# Designing a minibinder for ribosome hibernation promoting factor

The target is ribosome hibernation promoting factor from Gammaproteobacteria: MKIRISGHHVEITEGIKQSIENKFAKISKHYPSIMAIDSTITVEPHQQKLEVTTHYEGTKVTVNASDKQLYAAIAKVAKKLQVALARRKGVLSAKLNEKYVVKQSNLYQPA

The starting design is a 64-residue minibinder: MEIEVTQYDKQGRIITREIIKISENTRISTFYFRGNLVRVTYYRKIDGEWVIVKIERYKSELNQ

Co-folded model of the target and the binder:
């Protein structure tokens, strides 16, 4: 897995790098098919914003979080990414089960 | 695992770039300042913690 972090007008300290590494390593364990996670950090007047994008099972997944403290924004965005990935995984599993049921029931469609 | 950290200025130019390659027992950090290679830091995992074992420095002169 490759993690890309871009900081725009923001200092990215060793502690911030370690926080992102730790949070996204946990995601990598649960979603080993993910090849890359791209993070963009921007400064707004009263908050730090993270936008995180990845591709999972052919779908682009993008989540955002903001907080006055960058560490808290990282924690929020990592949780949002886990939720979004879990929802996508559940949808794919439901669609696969639906196709399996149709095939067991003597194919309702001509294909 | 590989981590790439890029910091940009207000004009969208790269200030720093760091590439960190991490395996089970090795970590290698390559650090660039304004496009120039500055150093490579080698780590080894000892008792669950990353310990610096070597630093290669590339710019010994302050004159550009």
């Amino acid at each position: 897995m490759k993690i890309r972090i871009s900081g725009h007008h923001v200092e990215i300290t060793e502690g911030i790098k370690q926080s992102i590494e730790n949070k996204f390593a946990k995601i990598s364990k649960h979603y080993p098919s993910i090849m890359a996670i791209d993070s963009t950090i921007t400064v707004e007047p009263h908050q730090q914003k993270l936008e995180v994008t990845t591709h999972y099972e052919g779908t682009k997944v993008t989540v955002n979080a903001s907080d006055k403290q960058l560490y808290a924004a990282i924690a929020k965005v990592a949780k949002k990414l886990q939720v979004a990935l879990a929802r996508r995984k559940g949808v794919l599993s439901a669609k696969l089960n639906e196709k399996y049921v149709v095939k067991q029931s003597n194919l309702y469609q001509p294909a | 695992m590989e981590i790439e950290v890029t910091q940009y200025d207000k004009q969208g130019r790269i200030i720093t770039r760091e590439i960190i390659k991490i395996s089970e027992n090795t970590r290698i950090s390559t650090f660039y300042f304004r496009g120039n290679l500055v150093r490579v830091t080698y780590y080894r995992k000892i008792d669950g913690e990353w310990v610096i074992v070597k630093i290669e420095r590339y710019k010994s002169e302050l004159n550009q």

The site consists of the target's first strand, the loop after it, and a helix bearing E14, K17, Q18 and E21. The binder lays its own first strand alongside the target's, pairing through the backbones of binder E2, E4, T6 and Y8. Between them, binder I3, V5 and Q7 rest their side chains against the target's strand, helix and loop. Binder E2 and E4 form salt bridges with target K2, binder E18 with target K17, and binder R27 with target E21.

All structures and binding effects described here are inferred by computation rather than measured. Each candidate is made from the running best, initially the starting design, and compared with it.

1. What does E4→D/R27→M do, in the binder's first and third strands? It is strongly disfavored by the calculation. The shorter D4 keeps its backbone pairing but trades the salt bridge with target K2 for contact with target R4. Uncharged M27 loses the bridge to target E21 and finds no lasting partner, and packing shifts along the first strand. Lost charge pairing is a plausible cause, though this candidate cannot separate the two substitutions.

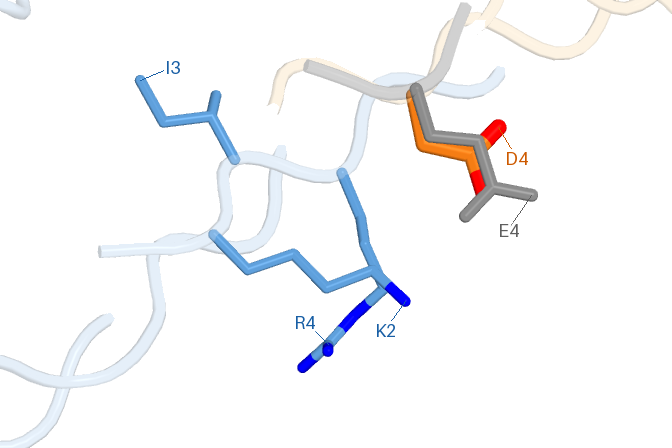
E4→D beside target K2, I3 and R4, with the old side chain gray, the new one orange and target residues blue. In every panel, a dashed line is a polar contact in that particular model; the text follows the consensus of the predictions, so the two can differ.

2. How does E18→Q, in the second strand, fare? It scores about level with the running best and is not kept. Glutamate is attracted to target K17 but lies near the like charge of target E14. Neutral glutamine hydrogen-bonds to K17 and rests against it, so relief from repulsion may offset the lost salt bridge.

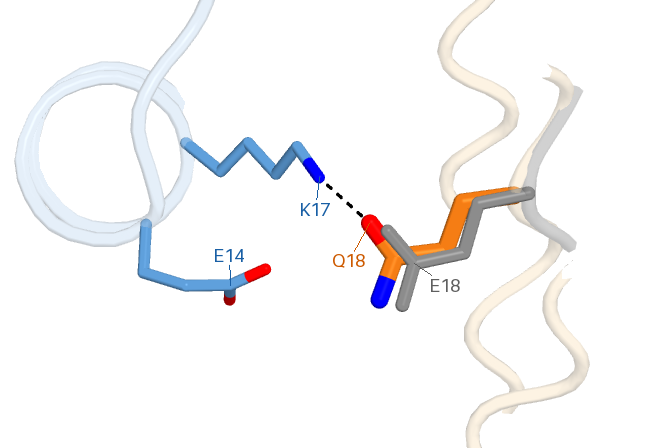
E18→Q with target E14 and K17.

3. What happens with T30→E in the third strand? Predicted binding is essentially unchanged, and T30 stays. Neither side chain keeps in contact with the target, so the added charge presumably has little to act on.

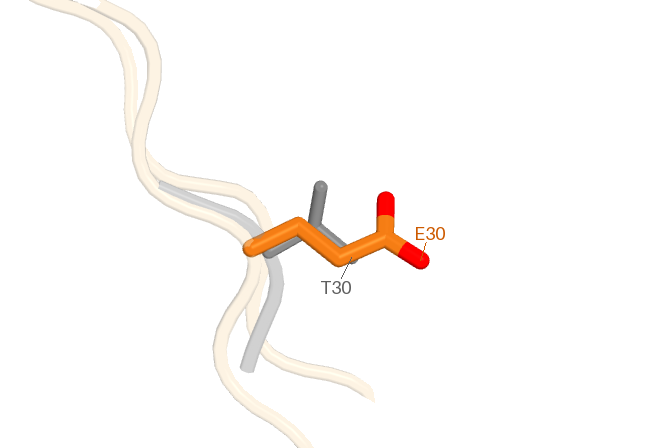
T30→E, with no target residue near enough to be drawn.

4. What comes of V5→F/D9→L, in the first strand and the following loop? This candidate is a poorer predicted binder. F5 retains valine's contacts with target I5, I12 and K17 and also reaches I20, while L9 settles against target H9, which aspartate only grazes. However, binder E2 loses its salt bridge with target K2. The added bulk may disturb how the strands fit, though either substitution could be responsible.

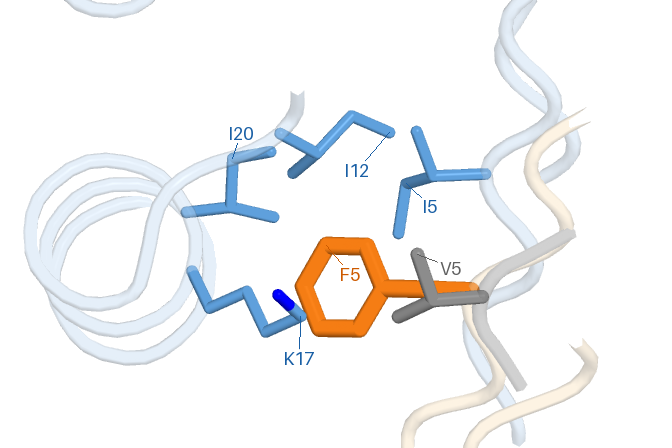
V5→F among target I5, I12, K17 and I20.

5. How about V5→N/D9→Q at the same positions? The pair scores far below the running best. No reliable bound arrangement emerges, so there are no new contacts to read. Valine sits between target isoleucines and the long side chain of target K17, where a polar amide would probably shed water without finding good hydrogen-bond partners. A contribution from Q9 cannot be excluded.

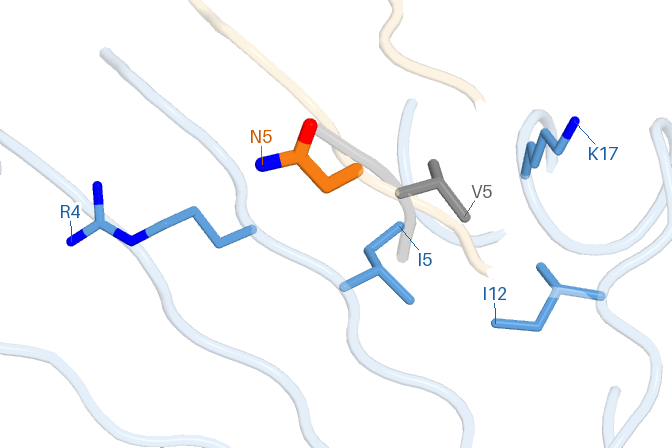
V5→N laid onto the earlier design's pose, near target I5, I12 and K17.

6. What follows from I3→Y/Y8→A, both in the first strand? The result is expected to be a much weaker binder, and its position on the target is uncertain. In the running best, binder I3 lies against target I3 and E21, and binder Y8 against target S6 and H8. Adding a ring may crowd the first spot, while removing one may leave the second uncovered.

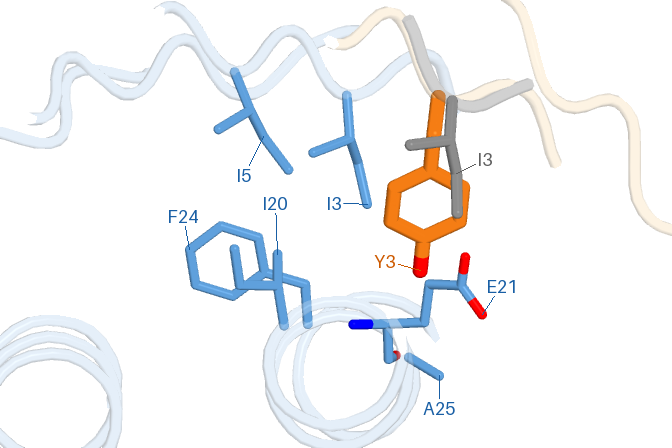
I3→Y with target I3, I5, I20, E21, F24 and A25.

7. What does I3→W do alone? It is predicted to diminish binding sharply, again with no dependable placement of the binder. This time the effect belongs to position 3. The likely reason is that tryptophan's double ring is too large for the space isoleucine occupies between target I3 and E21.

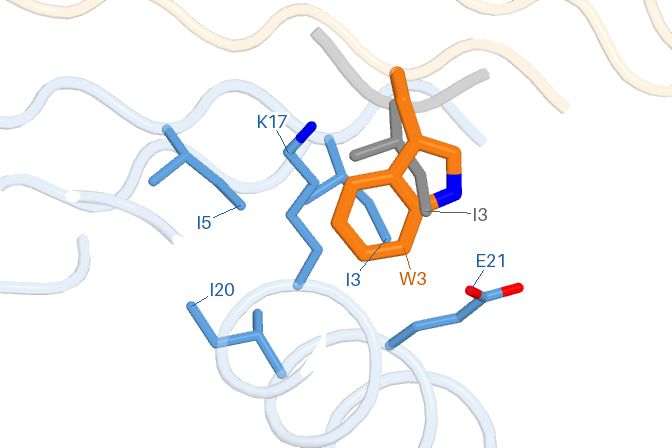
I3→W with target I3, I5, K17, I20 and E21.

8. Where does E2→A/E4→D, in the first strand, leave the design? It scores about the same and is not adopted. Both positions lose their salt bridges with target K2 but keep their backbone hydrogen bonds, and D4 touches target R4. These bridges therefore look dispensable. Because D4 is tolerated here, suspicion for candidate 1 shifts toward R27→M.

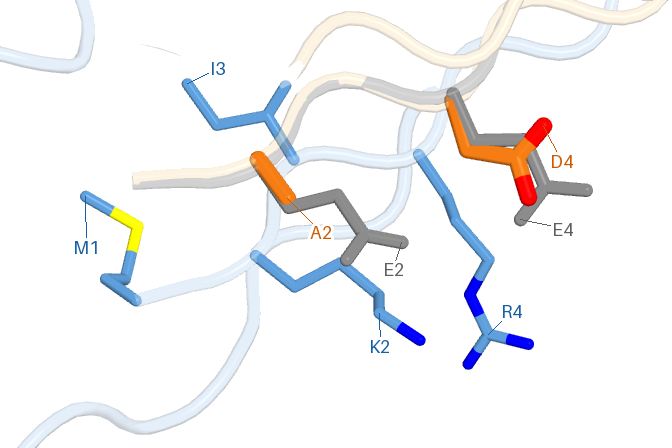
E2→A and E4→D alongside target M1, K2, I3 and R4.

9. How does the calculation treat I3→T? It favors the substitution, and this candidate becomes the running best. Threonine branches close to the backbone, as isoleucine does, and still touches target I3, but its hydroxyl adds a hydrogen bond to target E21. Binder R27 also gains a salt bridge with target E14. A partly polar side chain seems to suit a spot that has hydrocarbon on one side and a carboxylate on the other.

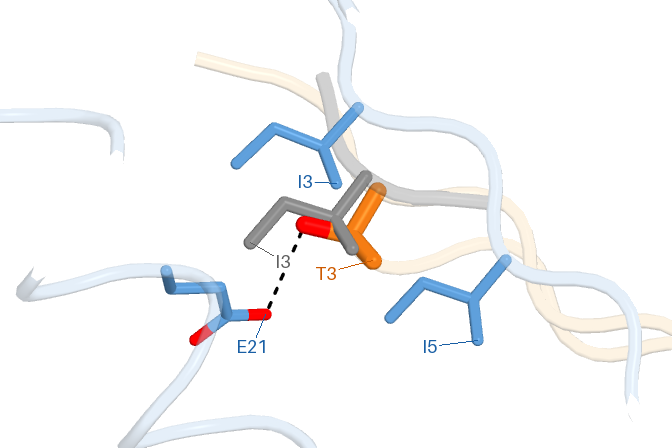
I3→T with target I3, I5 and E21.

10. What is the effect of Q7→T/E56→K, in the first and fifth strands? The pair is predicted to boost binding, and both are carried forward. T7 touches target I12 just as glutamine does, position 56 has no persistent target contact in either form, and binder E18 gains packing against target K17. These contacts explain little. Threonine's preference for strands might help, as might the altered charge, but neither is isolated.

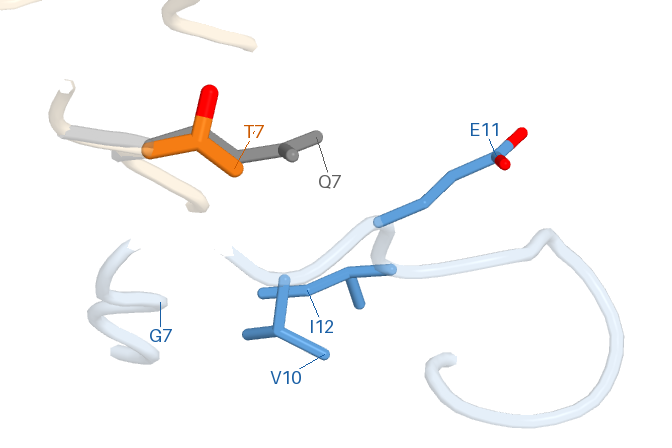
Q7→T near target G7, V10, E11 and I12.

11. How does V5→F/I22→M, in the first and second strands, compare? It is a far poorer predicted binder. F5 adds contacts with target I20 and E21, but binder M1 and M22 no longer rest on E21, and binder T3 loses its hydrogen bond to it. The ring may be displacing its neighbors, although I22→M could share the blame. One residue can gain contacts while the interface as a whole suffers.

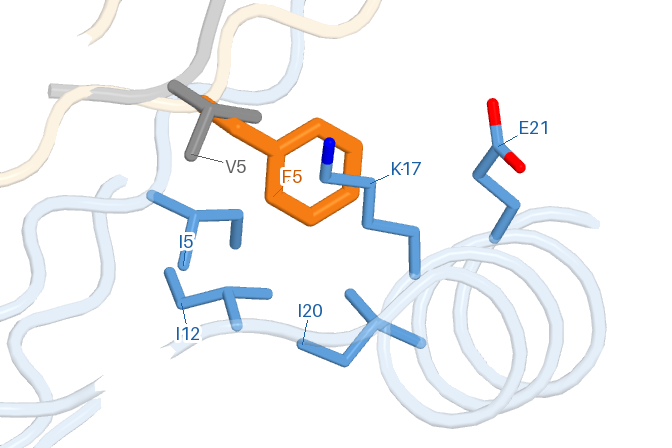
V5→F with target I5, I12, K17, I20 and E21.

12. What about V5→T on its own? It scores far below the running best. Threonine has nearly valine's shape and touches the same target residues, I5, I12 and K17, so the contacts alone do not show why. Chemistry suggests that replacing a methyl with a hydroxyl is costly in this greasy patch. Unlike T3, T5 gains no hydrogen bond to the target in return.

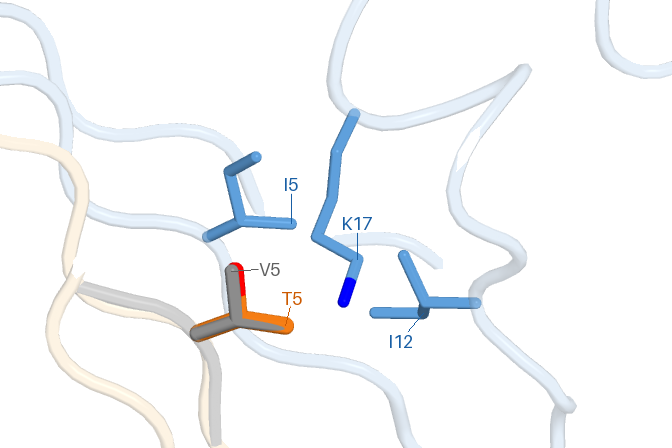
V5→T among target I5, I12 and K17.

13. What does E4→M/R27→K bring? The calculation disfavors it. M4 preserves the backbone pairing and leans on target R4, but neither it nor binder E2 now bridges to target K2. K27 pairs only with target E14, whereas arginine engages both E14 and E21, and binder I22 also loses touch with E21. Since candidate 8 tolerates losing the K2 bridges, giving up arginine's broad charged group is the likelier cause.

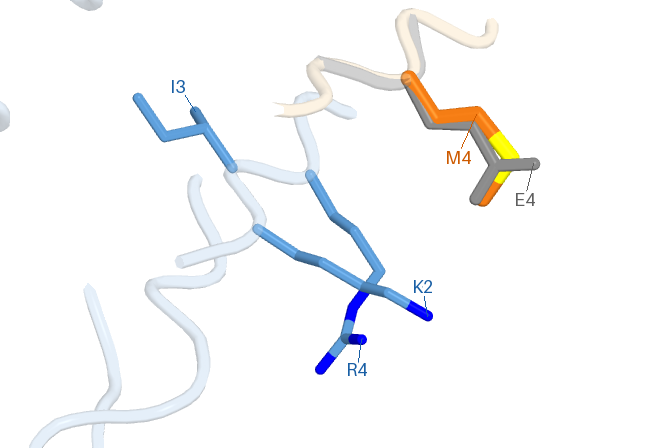
E4→M beside target K2, I3 and R4.

14. How does T3→I/K10→Y, in the first strand and the loop beyond, turn out? It is expected to be a weaker binder. Y10 lies against target H9 as lysine does. Isoleucine keeps the packing at position 3 but cannot hydrogen-bond to target E21, and binder R27 loses its bridge to target E14. This undoes the gains of candidate 9 and probably accounts for at least part of the decline.

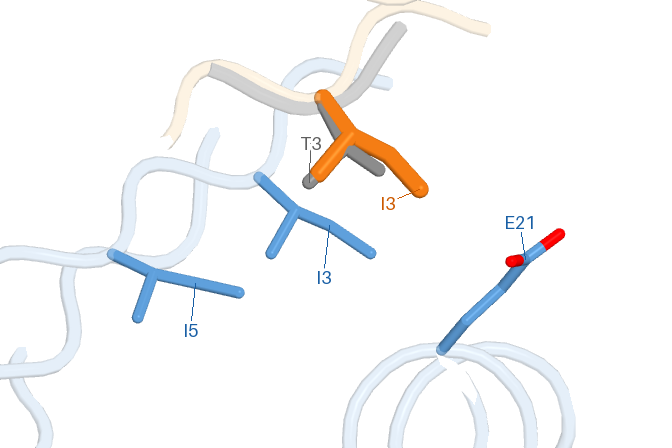
T3→I with target I3, I5 and E21.

15. What results from M1→N/F31→L, in the first and third strands? This candidate scores above the running best and takes its place. Binder M1 rests against target M1 and E21, whereas N1 makes a hydrogen bond to the backbone of target M1, which may secure the end of the paired strands. Neither F31 nor L31 has a lasting target contact, but an effect through the binder's own fold remains possible.

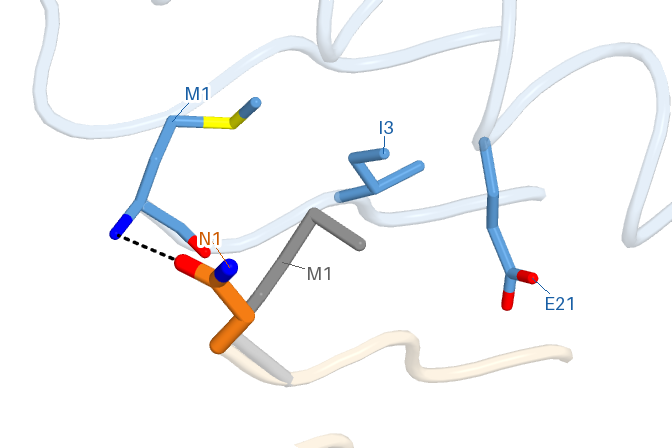
M1→N near target M1, I3 and E21.

16. Where does T3→I/K10→E stand? It is predicted to diminish binding. E10 still touches target H9 despite the reversed charge. Once more, position 3 loses its hydrogen bond to target E21 and binder R27 its bridge to target E14. Seeing the same losses with different residues at position 10 points toward the shared T3→I.

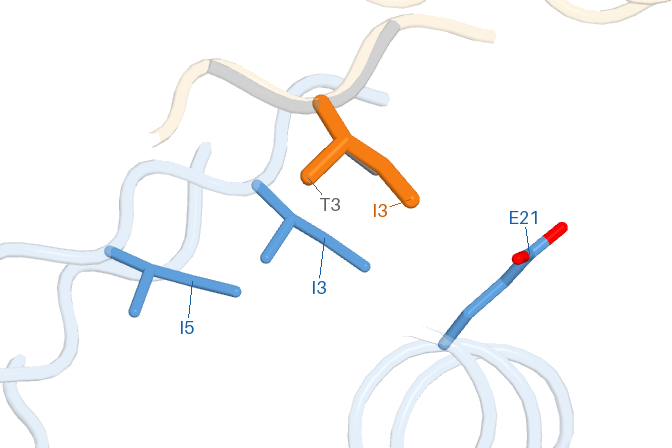
T3→I beside target I3, I5 and E21.

17. And what of N1→M/T3→I, which restores two starting residues? The calculation disfavors it heavily. Binder M1 returns to packing against target E21, while the hydrogen bonds to target M1 and E21 disappear, along with binder R27's bridge to target E14. The drop is larger than in the other T3→I candidates, suggesting that N1 makes a contribution of its own.

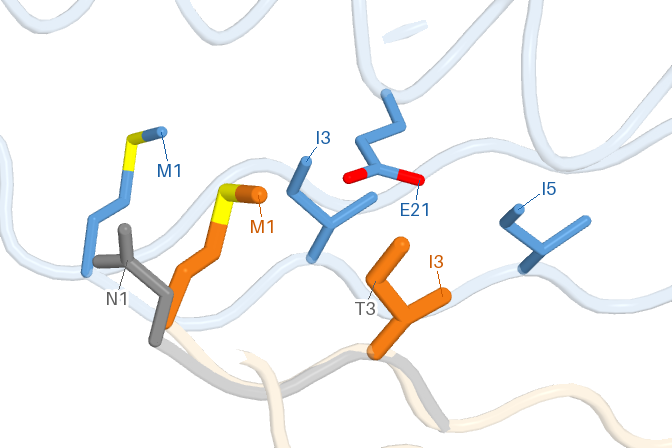
N1→M and T3→I with target M1, I3, I5 and E21.

18. How does K10→Q/E18→M, in the loop and second strand, perform? It scores below the running best. Q10 maintains contact with target H9, and binder R27 gains one with target Q18. M18 lies along target K17 and escapes the repulsion from target E14, but forms no salt bridge. Glutamine at position 18 keeps a hydrogen bond to K17 in candidate 2, so a polar link may be what matters, although K10→Q could also contribute.

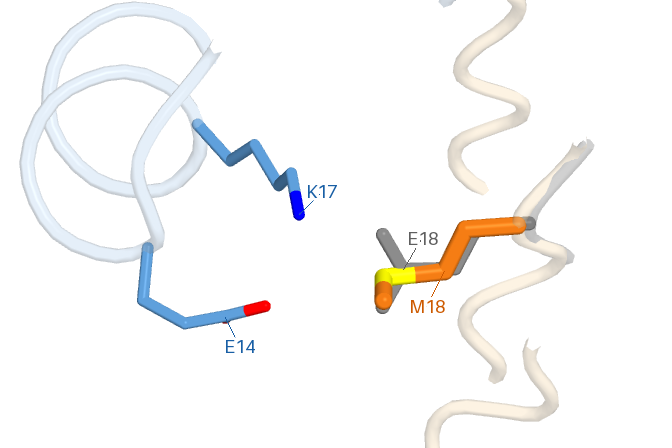
E18→M with target E14 and K17.

19. What does T3→N do? It gives a much poorer predicted binder, for which no trustworthy complex is found. Asparagine can donate hydrogen bonds, but it lacks the branching near the backbone and the methyl group that threonine and isoleucine share. It probably supports the strand less well and offers target I3 a poorer surface, so polarity alone appears insufficient.

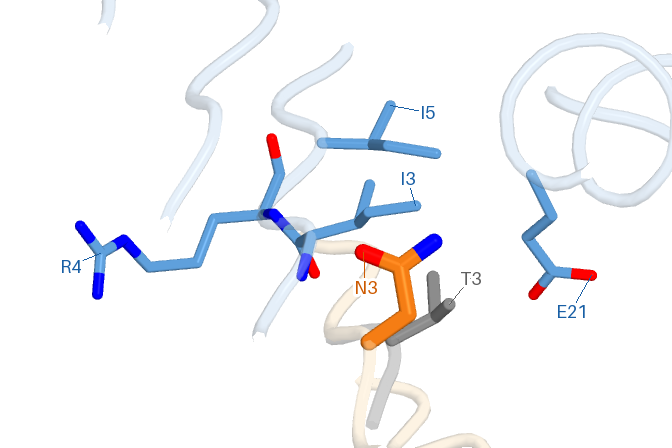
T3→N laid onto the earlier design's pose, near target I3, R4, I5 and E21.

The best design overall is candidate 15, which carries M1→N/I3→T/Q7→T/F31→L/E56→K relative to the start. It is expected to be a much stronger binder than the starting design, and its interface is predicted with confidence.

Its sequence is: NETEVTTYDKQGRIITREIIKISENTRISTLYFRGNLVRVTYYRKIDGEWVIVKIKRYKSELNQ

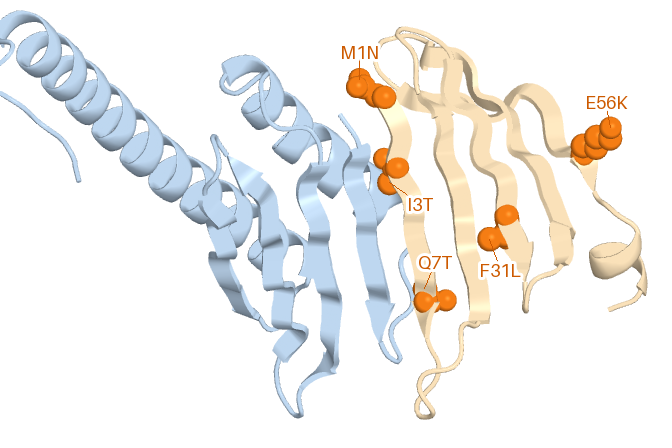
The whole final complex, with the target pale blue, the binder pale orange and side chains that differ from the start as orange spheres.

Against this target, the predictions favor a binder strand that pairs with the target's first strand through the backbones of positions 2, 4, 6 and 8. The clearest side-chain preferences lie between these. Position 3 does best with threonine, which is compact, touches target I3 and hydrogen-bonds to target E21. Position 5 does best with small, nonpolar valine against target I5, I12 and K17.

Around this core, the predictions favor binder R27 spanning target E14 and E21, a polar partner for target K17 at position 18, asparagine at position 1 and threonine at position 7, though these preferences rest largely on paired substitutions. The salt bridges to target K2 appear to matter less. The calculations argue against aromatic rings or asparagine at position 3, against polar residues and probably bulky ones at position 5, and against extra packing that costs the polar contacts with target E21.